The target was a DUF6908 domain-containing protein from Alistipes.

Target sequence: MKKASEILRGLLALQTTKVDRSDGTYMPVHIEIIEKTDKYDHISLAHYGQQNGDAMRDPEMIIALHKESQQFIPYYYRNDYMGMEQYSVRWTNEGILLNRRLQADHTTFANRWLRNIATQQHLL

Starting antibody Fv, with heavy (HC) and light (LC) chains each numbered sequentially: VH: EVQLQQSGVELVRAGSSVKMSCKASGYTFTRADINWVKQRPGQGLEWIGYNYPRKDLTTYNEKFKGKTTLTVDKSSNTAYMQLRSLTSEDSAVYFCARRYRPGGRGGMDYWGQGTTLTVSS VL: DIQMTQIPSSLSASLGDRVSISCRASQDISNQLNWYQQKPDGTIKLLIYFASSLESGVPSRFSGSGSGTDYSLTISNLEQEDIATYFCQQYLMYPKTFGGGTKLEIK

All structures and binding outcomes here were computed predictions, and none came from an assay.

## Mutant 1: HC position 105

HC Arg105→Gln replaced a CDR-H3 arginine that lay against the target's Arg90, although both carried positive charge. Predicted affinity fell sharply, and the starting design remained the parent. The mutant could not be placed reliably on the target. Arginine's long side chain may have contributed more through packing than it cost in repulsion.

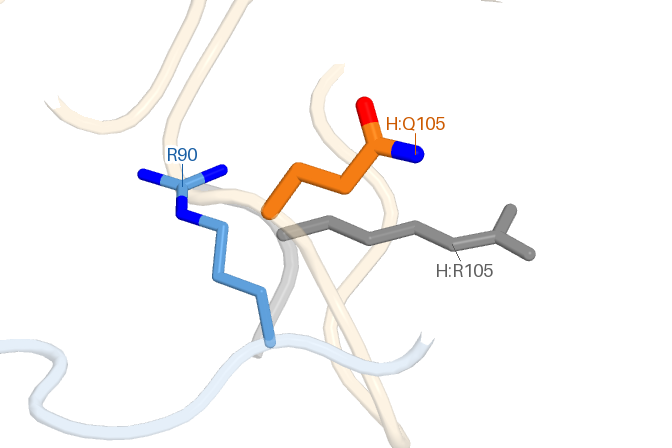
HC Arg105→Gln beside target Arg90, with the old side chain gray, the new one orange and target residues blue. Only one of the repeated predictions is pictured each time, with dashes for its possible hydrogen bonds; only those that persist from model to model count as bonds in the text.

## Mutant 2: HC 55 and 102, LC 91

This mutant combined HC Lys55→Arg/HC Pro102→Val/LC Tyr91→His. In CDR-H2, HC Lys55 had formed a salt bridge with target Glu32. HC Pro102 in CDR-H3 had rested on target Ile34 and Glu35, and LC Tyr91 in CDR-L3 on target Tyr87.

Predicted affinity rose greatly, making this the new parent. HC Arg55 bridged target Glu32 and Glu60 and hydrogen-bonded to Ser44 and Tyr48. HC Val102 extended its packing to target His42, while LC His91 stayed on Tyr87. LC Lys96 also gained a salt bridge to target Glu85. Arginine's broad guanidinium group plausibly suited a cluster of acceptors, but no single mutation could be credited.

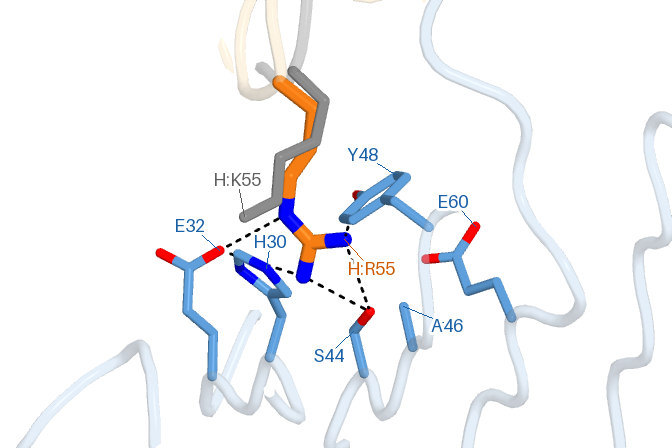
HC Lys55→Arg with target His30, Glu32, Ser44, Ala46, Tyr48 and Glu60.

## Mutant 3: HC 55 and 106, LC 96

HC Arg55→Leu/HC Gly106→Tyr/LC Lys96→Leu altered the arginine bridging target Glu32 and Glu60, a CDR-H3 glycine grazing target Tyr87, and the CDR-L3 lysine paired with target Glu85. The result was a steep fall in predicted affinity, and the parent was kept. No dependable binding mode emerged. Leucine could replace neither charge pair, a likely cost, though the bulky tyrosine may also have crowded the loop.

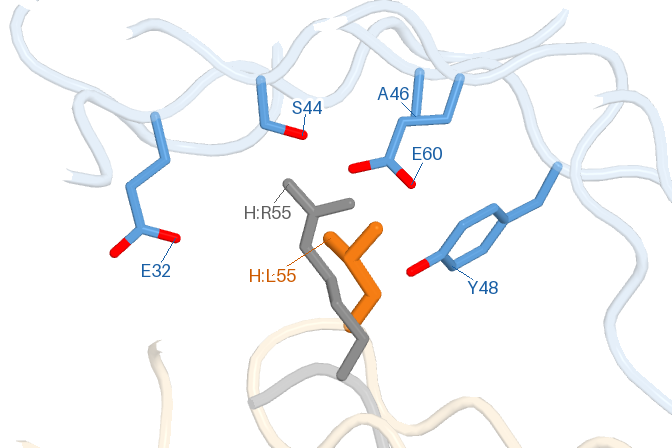
HC Arg55→Leu with target Glu32, Ser44, Ala46, Tyr48 and Glu60.

## Mutant 4: HC 50 and LC 94

Two tyrosines changed in HC Tyr50→Phe/LC Tyr94→Trp. The first, in CDR-H2, had hydrogen-bonded to target Arg57 and Arg78. The second, in CDR-L3, had hydrogen-bonded to target Arg78 and Glu85, packed along Gly83 and Met84, and paired backbones with Gly83.

Predicted affinity fell far below that of the parent, which was retained. The modelled complex was too uncertain to interpret. Losing both hydroxyls may have left target Arg78 short of polar partners, or tryptophan may have been too large.

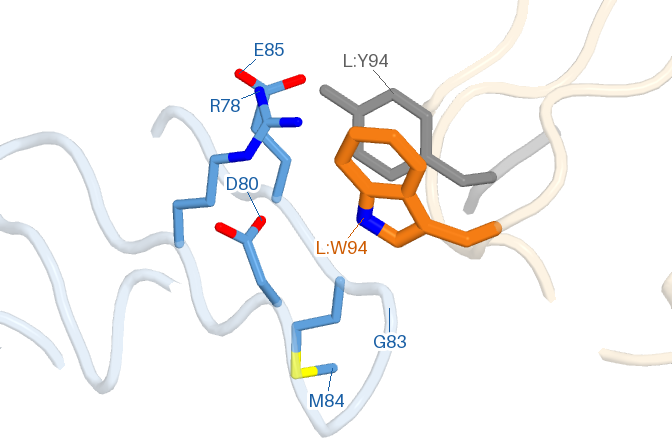
LC Tyr94→Trp with target Arg78, Asp80, Gly83, Met84 and Glu85.

## Mutant 5: HC 31 and 102

HC Arg31→His/HC Val102→Thr changed a CDR-H1 salt-bridge partner of target Glu35 and the valine lying on target Ile34, Glu35 and His42. Predicted affinity held steady, so the parent stayed. HC His31 only brushed target Ile34, and HC Tyr100 lost its bond to Glu35. HC Thr102, shaped much like valine, kept the packing and added a hydrogen bond to Glu35, perhaps offsetting those losses.

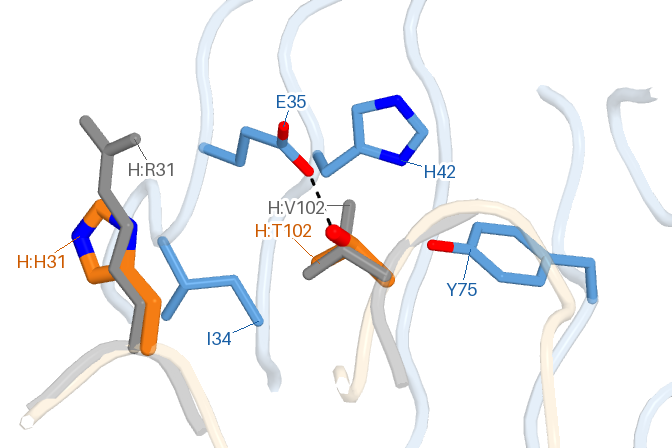
HC Val102→Thr and HC Arg31→His with target Ile34, Glu35, His42 and Tyr75.

## Mutant 6: HC 105 and LC 91

Both positions in HC Arg105→Ile/LC His91→Tyr had touched target Tyr87, the arginine through its backbone and the histidine by packing. Predicted affinity fell heavily, and neither mutation was kept. No credible pose was found. Because the starting design had accommodated LC Tyr91, suspicion fell more on the branched, nonpolar isoleucine, although this was not tested alone.

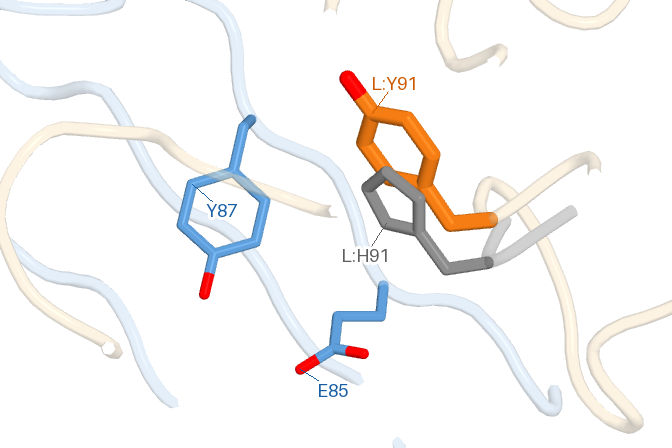
LC His91→Tyr with target Glu85 and Tyr87.

## Mutant 7: HC 57 and 59, LC 92

Next came HC Leu57→Phe/HC Thr59→Tyr/LC Leu92→Gly. In CDR-H2, HC Leu57 had packed against target Tyr48 and Arg57, and HC Thr59 had hydrogen-bonded to Arg78. LC Leu92 in CDR-L3 had paired backbones with target Glu85.

Predicted affinity fell, leaving the parent in place. HC Phe57 added contact with target Ala55, and LC Gly92 kept the backbone bond. HC Tyr59, however, lay on target Asp80, and both it and HC Tyr50 lacked the earlier bonds to Arg78. Losing these without a replacement may have hurt, as may glycine's flexibility.

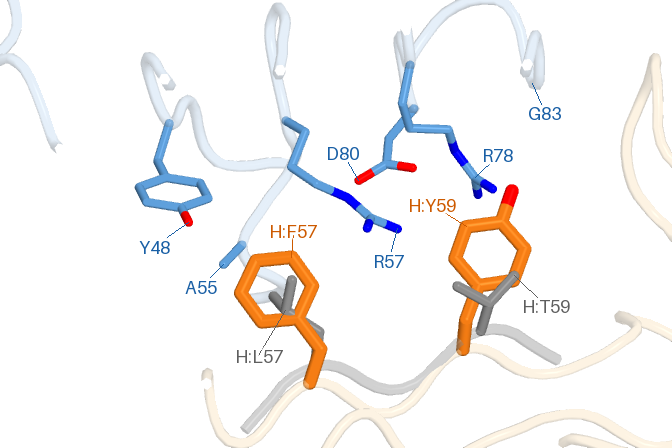
HC Leu57→Phe and HC Thr59→Tyr with target Tyr48, Ala55, Arg57, Arg78, Asp80 and Gly83.

## Mutant 8: HC 103 and LC 30

In HC Gly103→Phe/LC Ser30→Asn, the CDR-H3 glycine had made backbone hydrogen bonds to target Tyr75 and Trp91, while the CDR-L1 serine had no lasting contact. Predicted affinity rose, and this mutant became the parent. HC Phe103 preserved both bonds and laid its ring against target Glu35, Thr37, His42 and Trp91. LC Asn30 reached target Asn99 with a hydrogen bond. The ring probably filled space that glycine had left empty, though either mutation could have contributed.

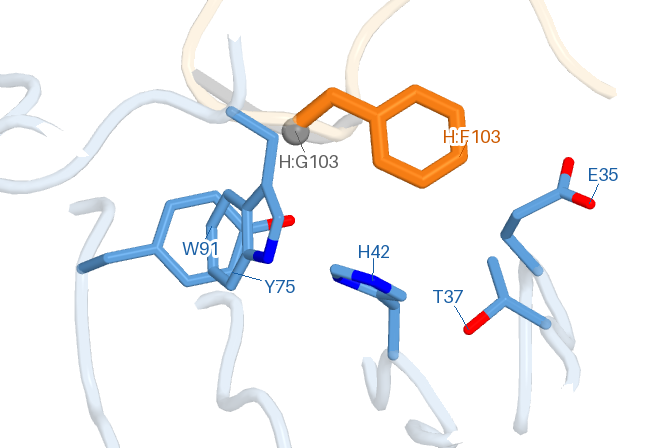
HC Gly103→Phe with target Glu35, Thr37, His42, Tyr75 and Trp91.

## Mutant 9: LC position 50

LC Phe50→Asp exchanged a CDR-L2 ring that lay against target Tyr87 and Arg90 for an acid. With predicted affinity falling, the parent was retained. The aspartate made no persistent contact, even with Arg90. This surface apparently rewarded broad packing more than a short side chain of opposite charge.

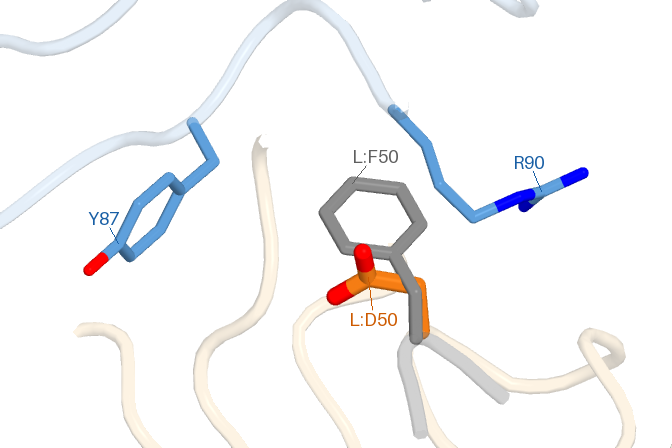
LC Phe50→Asp with target Tyr87 and Arg90.

## Mutant 10: LC position 56

LC Ser56→Gln lengthened a CDR-L2 residue that only skimmed target Asn93. Predicted affinity was essentially unchanged, and the serine stayed. Glutamine's contact was equally marginal, suggesting that the position lay too near the rim to matter.

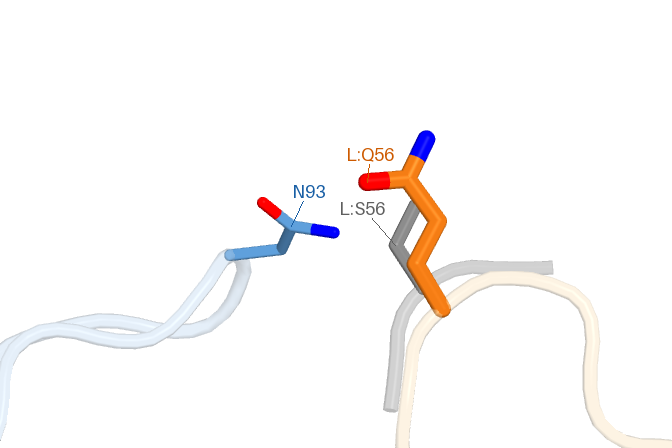
LC Ser56→Gln with target Asn93.

## Mutant 11: HC 103 and 105, LC 91

HC Phe103→Gly/HC Arg105→Gln/LC His91→Tyr replaced the ring beside target Trp91, the arginine then bonded to Trp91's backbone, and the histidine on target Tyr87. Predicted affinity fell, so the parent stood. HC Gly103 retained only its backbone bonds, HC Gln105 bonded through its backbone to target Tyr87, and LC Tyr91 packed on that same residue. The lost ring and arginine contacts were plausible causes, but their shares could not be separated.

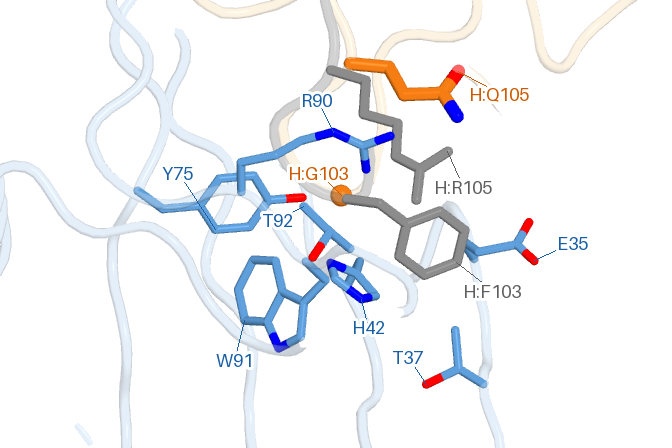
HC Phe103→Gly and HC Arg105→Gln with target Glu35, Thr37, His42, Tyr75, Arg90, Trp91 and Thr92.

## Mutant 12: LC position 94

LC Tyr94→Asp replaced the tyrosine that hydrogen-bonded to target Arg78 and Glu85 and packed against both and Gly83. This single mutation raised predicted affinity and was carried forward. LC Asp94 formed a salt bridge with target Arg78 and kept the backbone bond to Gly83. The charge pair apparently outweighed both the proximity of acidic Glu85 and the loss of the bonds from HC Tyr50 and HC Thr59 to Arg78. Unlike the aspartate at LC 50, this one had found its partner.

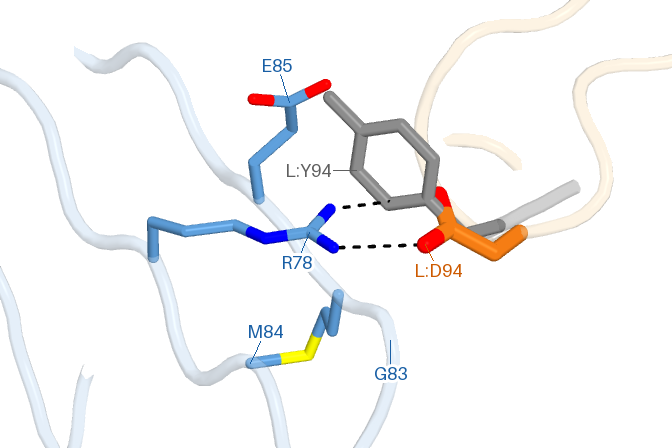
LC Tyr94→Asp with target Arg78, Gly83, Met84 and Glu85.

## Mutant 13: HC 100 and 105, LC 94

HC Tyr100→Ser/HC Arg105→Gln/LC Asp94→Tyr changed a CDR-H3 hydrogen-bond partner of target Glu35, the arginine whose backbone bonded to target Tyr87, and the aspartate paired with target Arg78. A large fall in predicted affinity followed, and the parent was kept. HC Ser100 had no stable contact, HC Gln105 lay against target Arg90, and LC Tyr94 resumed its former contacts without a salt bridge. The changes at HC 105 and LC 94 each ran against an earlier single-mutation result, so their costs may have added up.

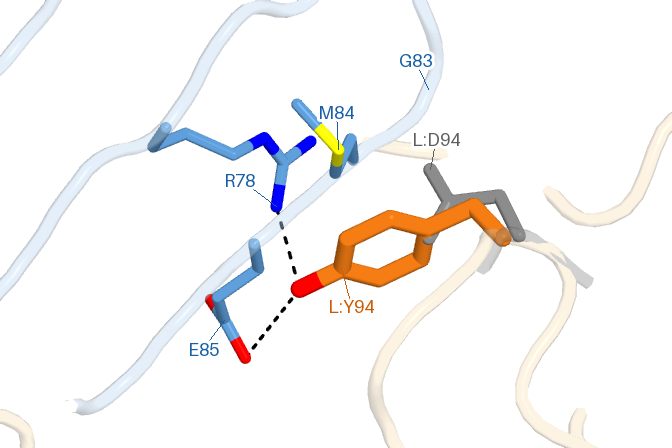
LC Asp94→Tyr with target Arg78, Gly83, Met84 and Glu85.

## Mutant 14: HC position 57

HC Leu57→Met changed the residue nestled against target Tyr48, Ala55 and Arg57. Predicted affinity neither rose nor fell appreciably, and leucine was retained. Methionine still touched Tyr48 and Arg57, so a similarly sized hydrophobic side chain seemed sufficient.

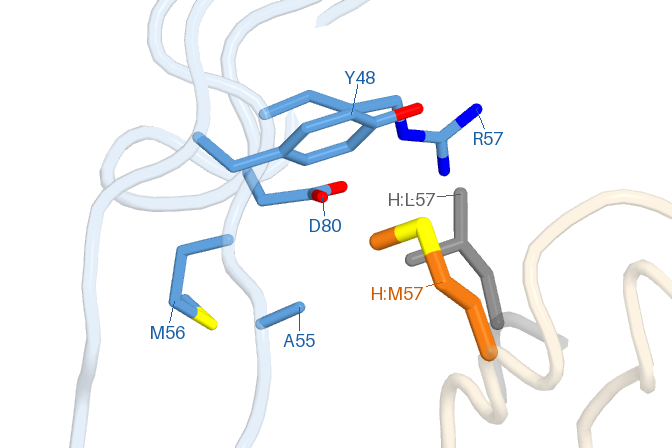
HC Leu57→Met with target Tyr48, Ala55, Met56, Arg57 and Asp80.

## Mutant 15: LC position 92

LC Leu92→Ala shortened a residue whose backbone bonded to that of target Glu85. Predicted affinity stayed level, and the parent was unchanged. Alanine preserved the bond, suggesting that the main chain did the work here.

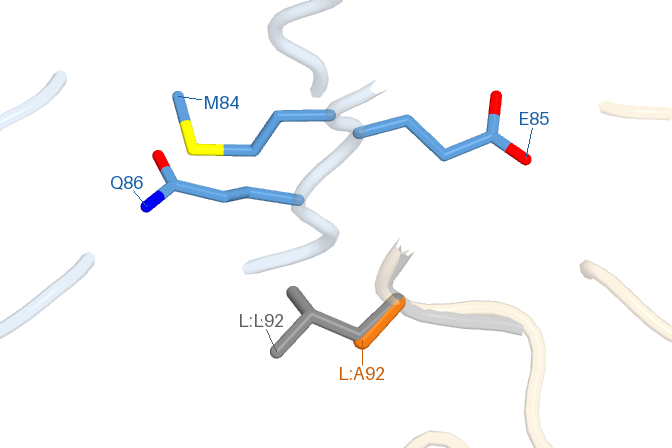
LC Leu92→Ala with target Met84, Glu85 and Gln86.

## The design and its target

The best design was mutant 12, carrying HC Lys55→Arg/HC Pro102→Val/HC Gly103→Phe/LC Ser30→Asn/LC Tyr91→His/LC Tyr94→Asp. Its interface was modelled with confidence, and its predicted affinity was far above the starting design's.

Final sequence: VH: EVQLQQSGVELVRAGSSVKMSCKASGYTFTRADINWVKQRPGQGLEWIGYNYPRRDLTTYNEKFKGKTTLTVDKSSNTAYMQLRSLTSEDSAVYFCARRYRVFGRGGMDYWGQGTTLTVSS VL: DIQMTQIPSSLSASLGDRVSISCRASQDINNQLNWYQQKPDGTIKLLIYFASSLESGVPSRFSGSGSGTDYSLTISNLEQEDIATYFCQQHLMDPKTFGGGTKLEIK

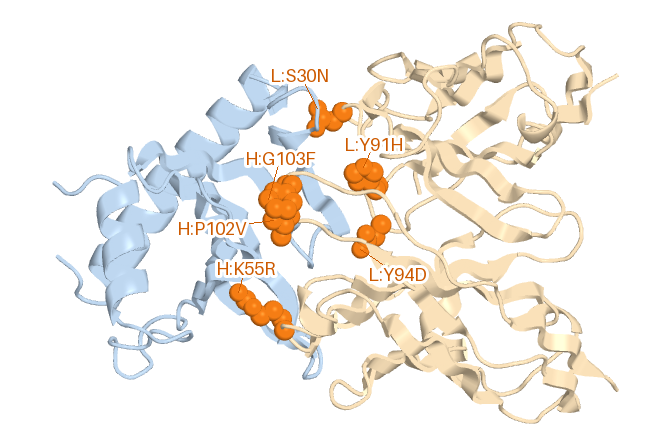
The final complex, with the target pale blue, the binder pale orange and side chains differing from the start as orange spheres.

The predictions favored matching charges across the target's strands. Arginine at HC 31, 54, 55, 99 and 101 and lysine at LC 96 met target Glu32, Glu35, Glu60 and Glu85, while aspartate at LC 94 met Arg78. They also favored an aromatic ring at LC 50 against target Tyr87 and Arg90. With evidence only from combined mutations, they supported phenylalanine at HC 103 beside target Trp91, a small branched residue at HC 102, tyrosine at HC 50 and 100, histidine at LC 91 and asparagine at LC 30. HC 57 accepted leucine or methionine, and LC 56 and 92 tolerated the single substitutions tried.

The predictions argued against putting aspartate at LC 50, combining leucines at HC 55 and LC 96 with a bulky HC 106, or leaving target Arg78 without a polar partner. They also argued against replacing HC Arg105: despite its like-charged neighbor on the target, every mutant lacking it fell in predicted affinity.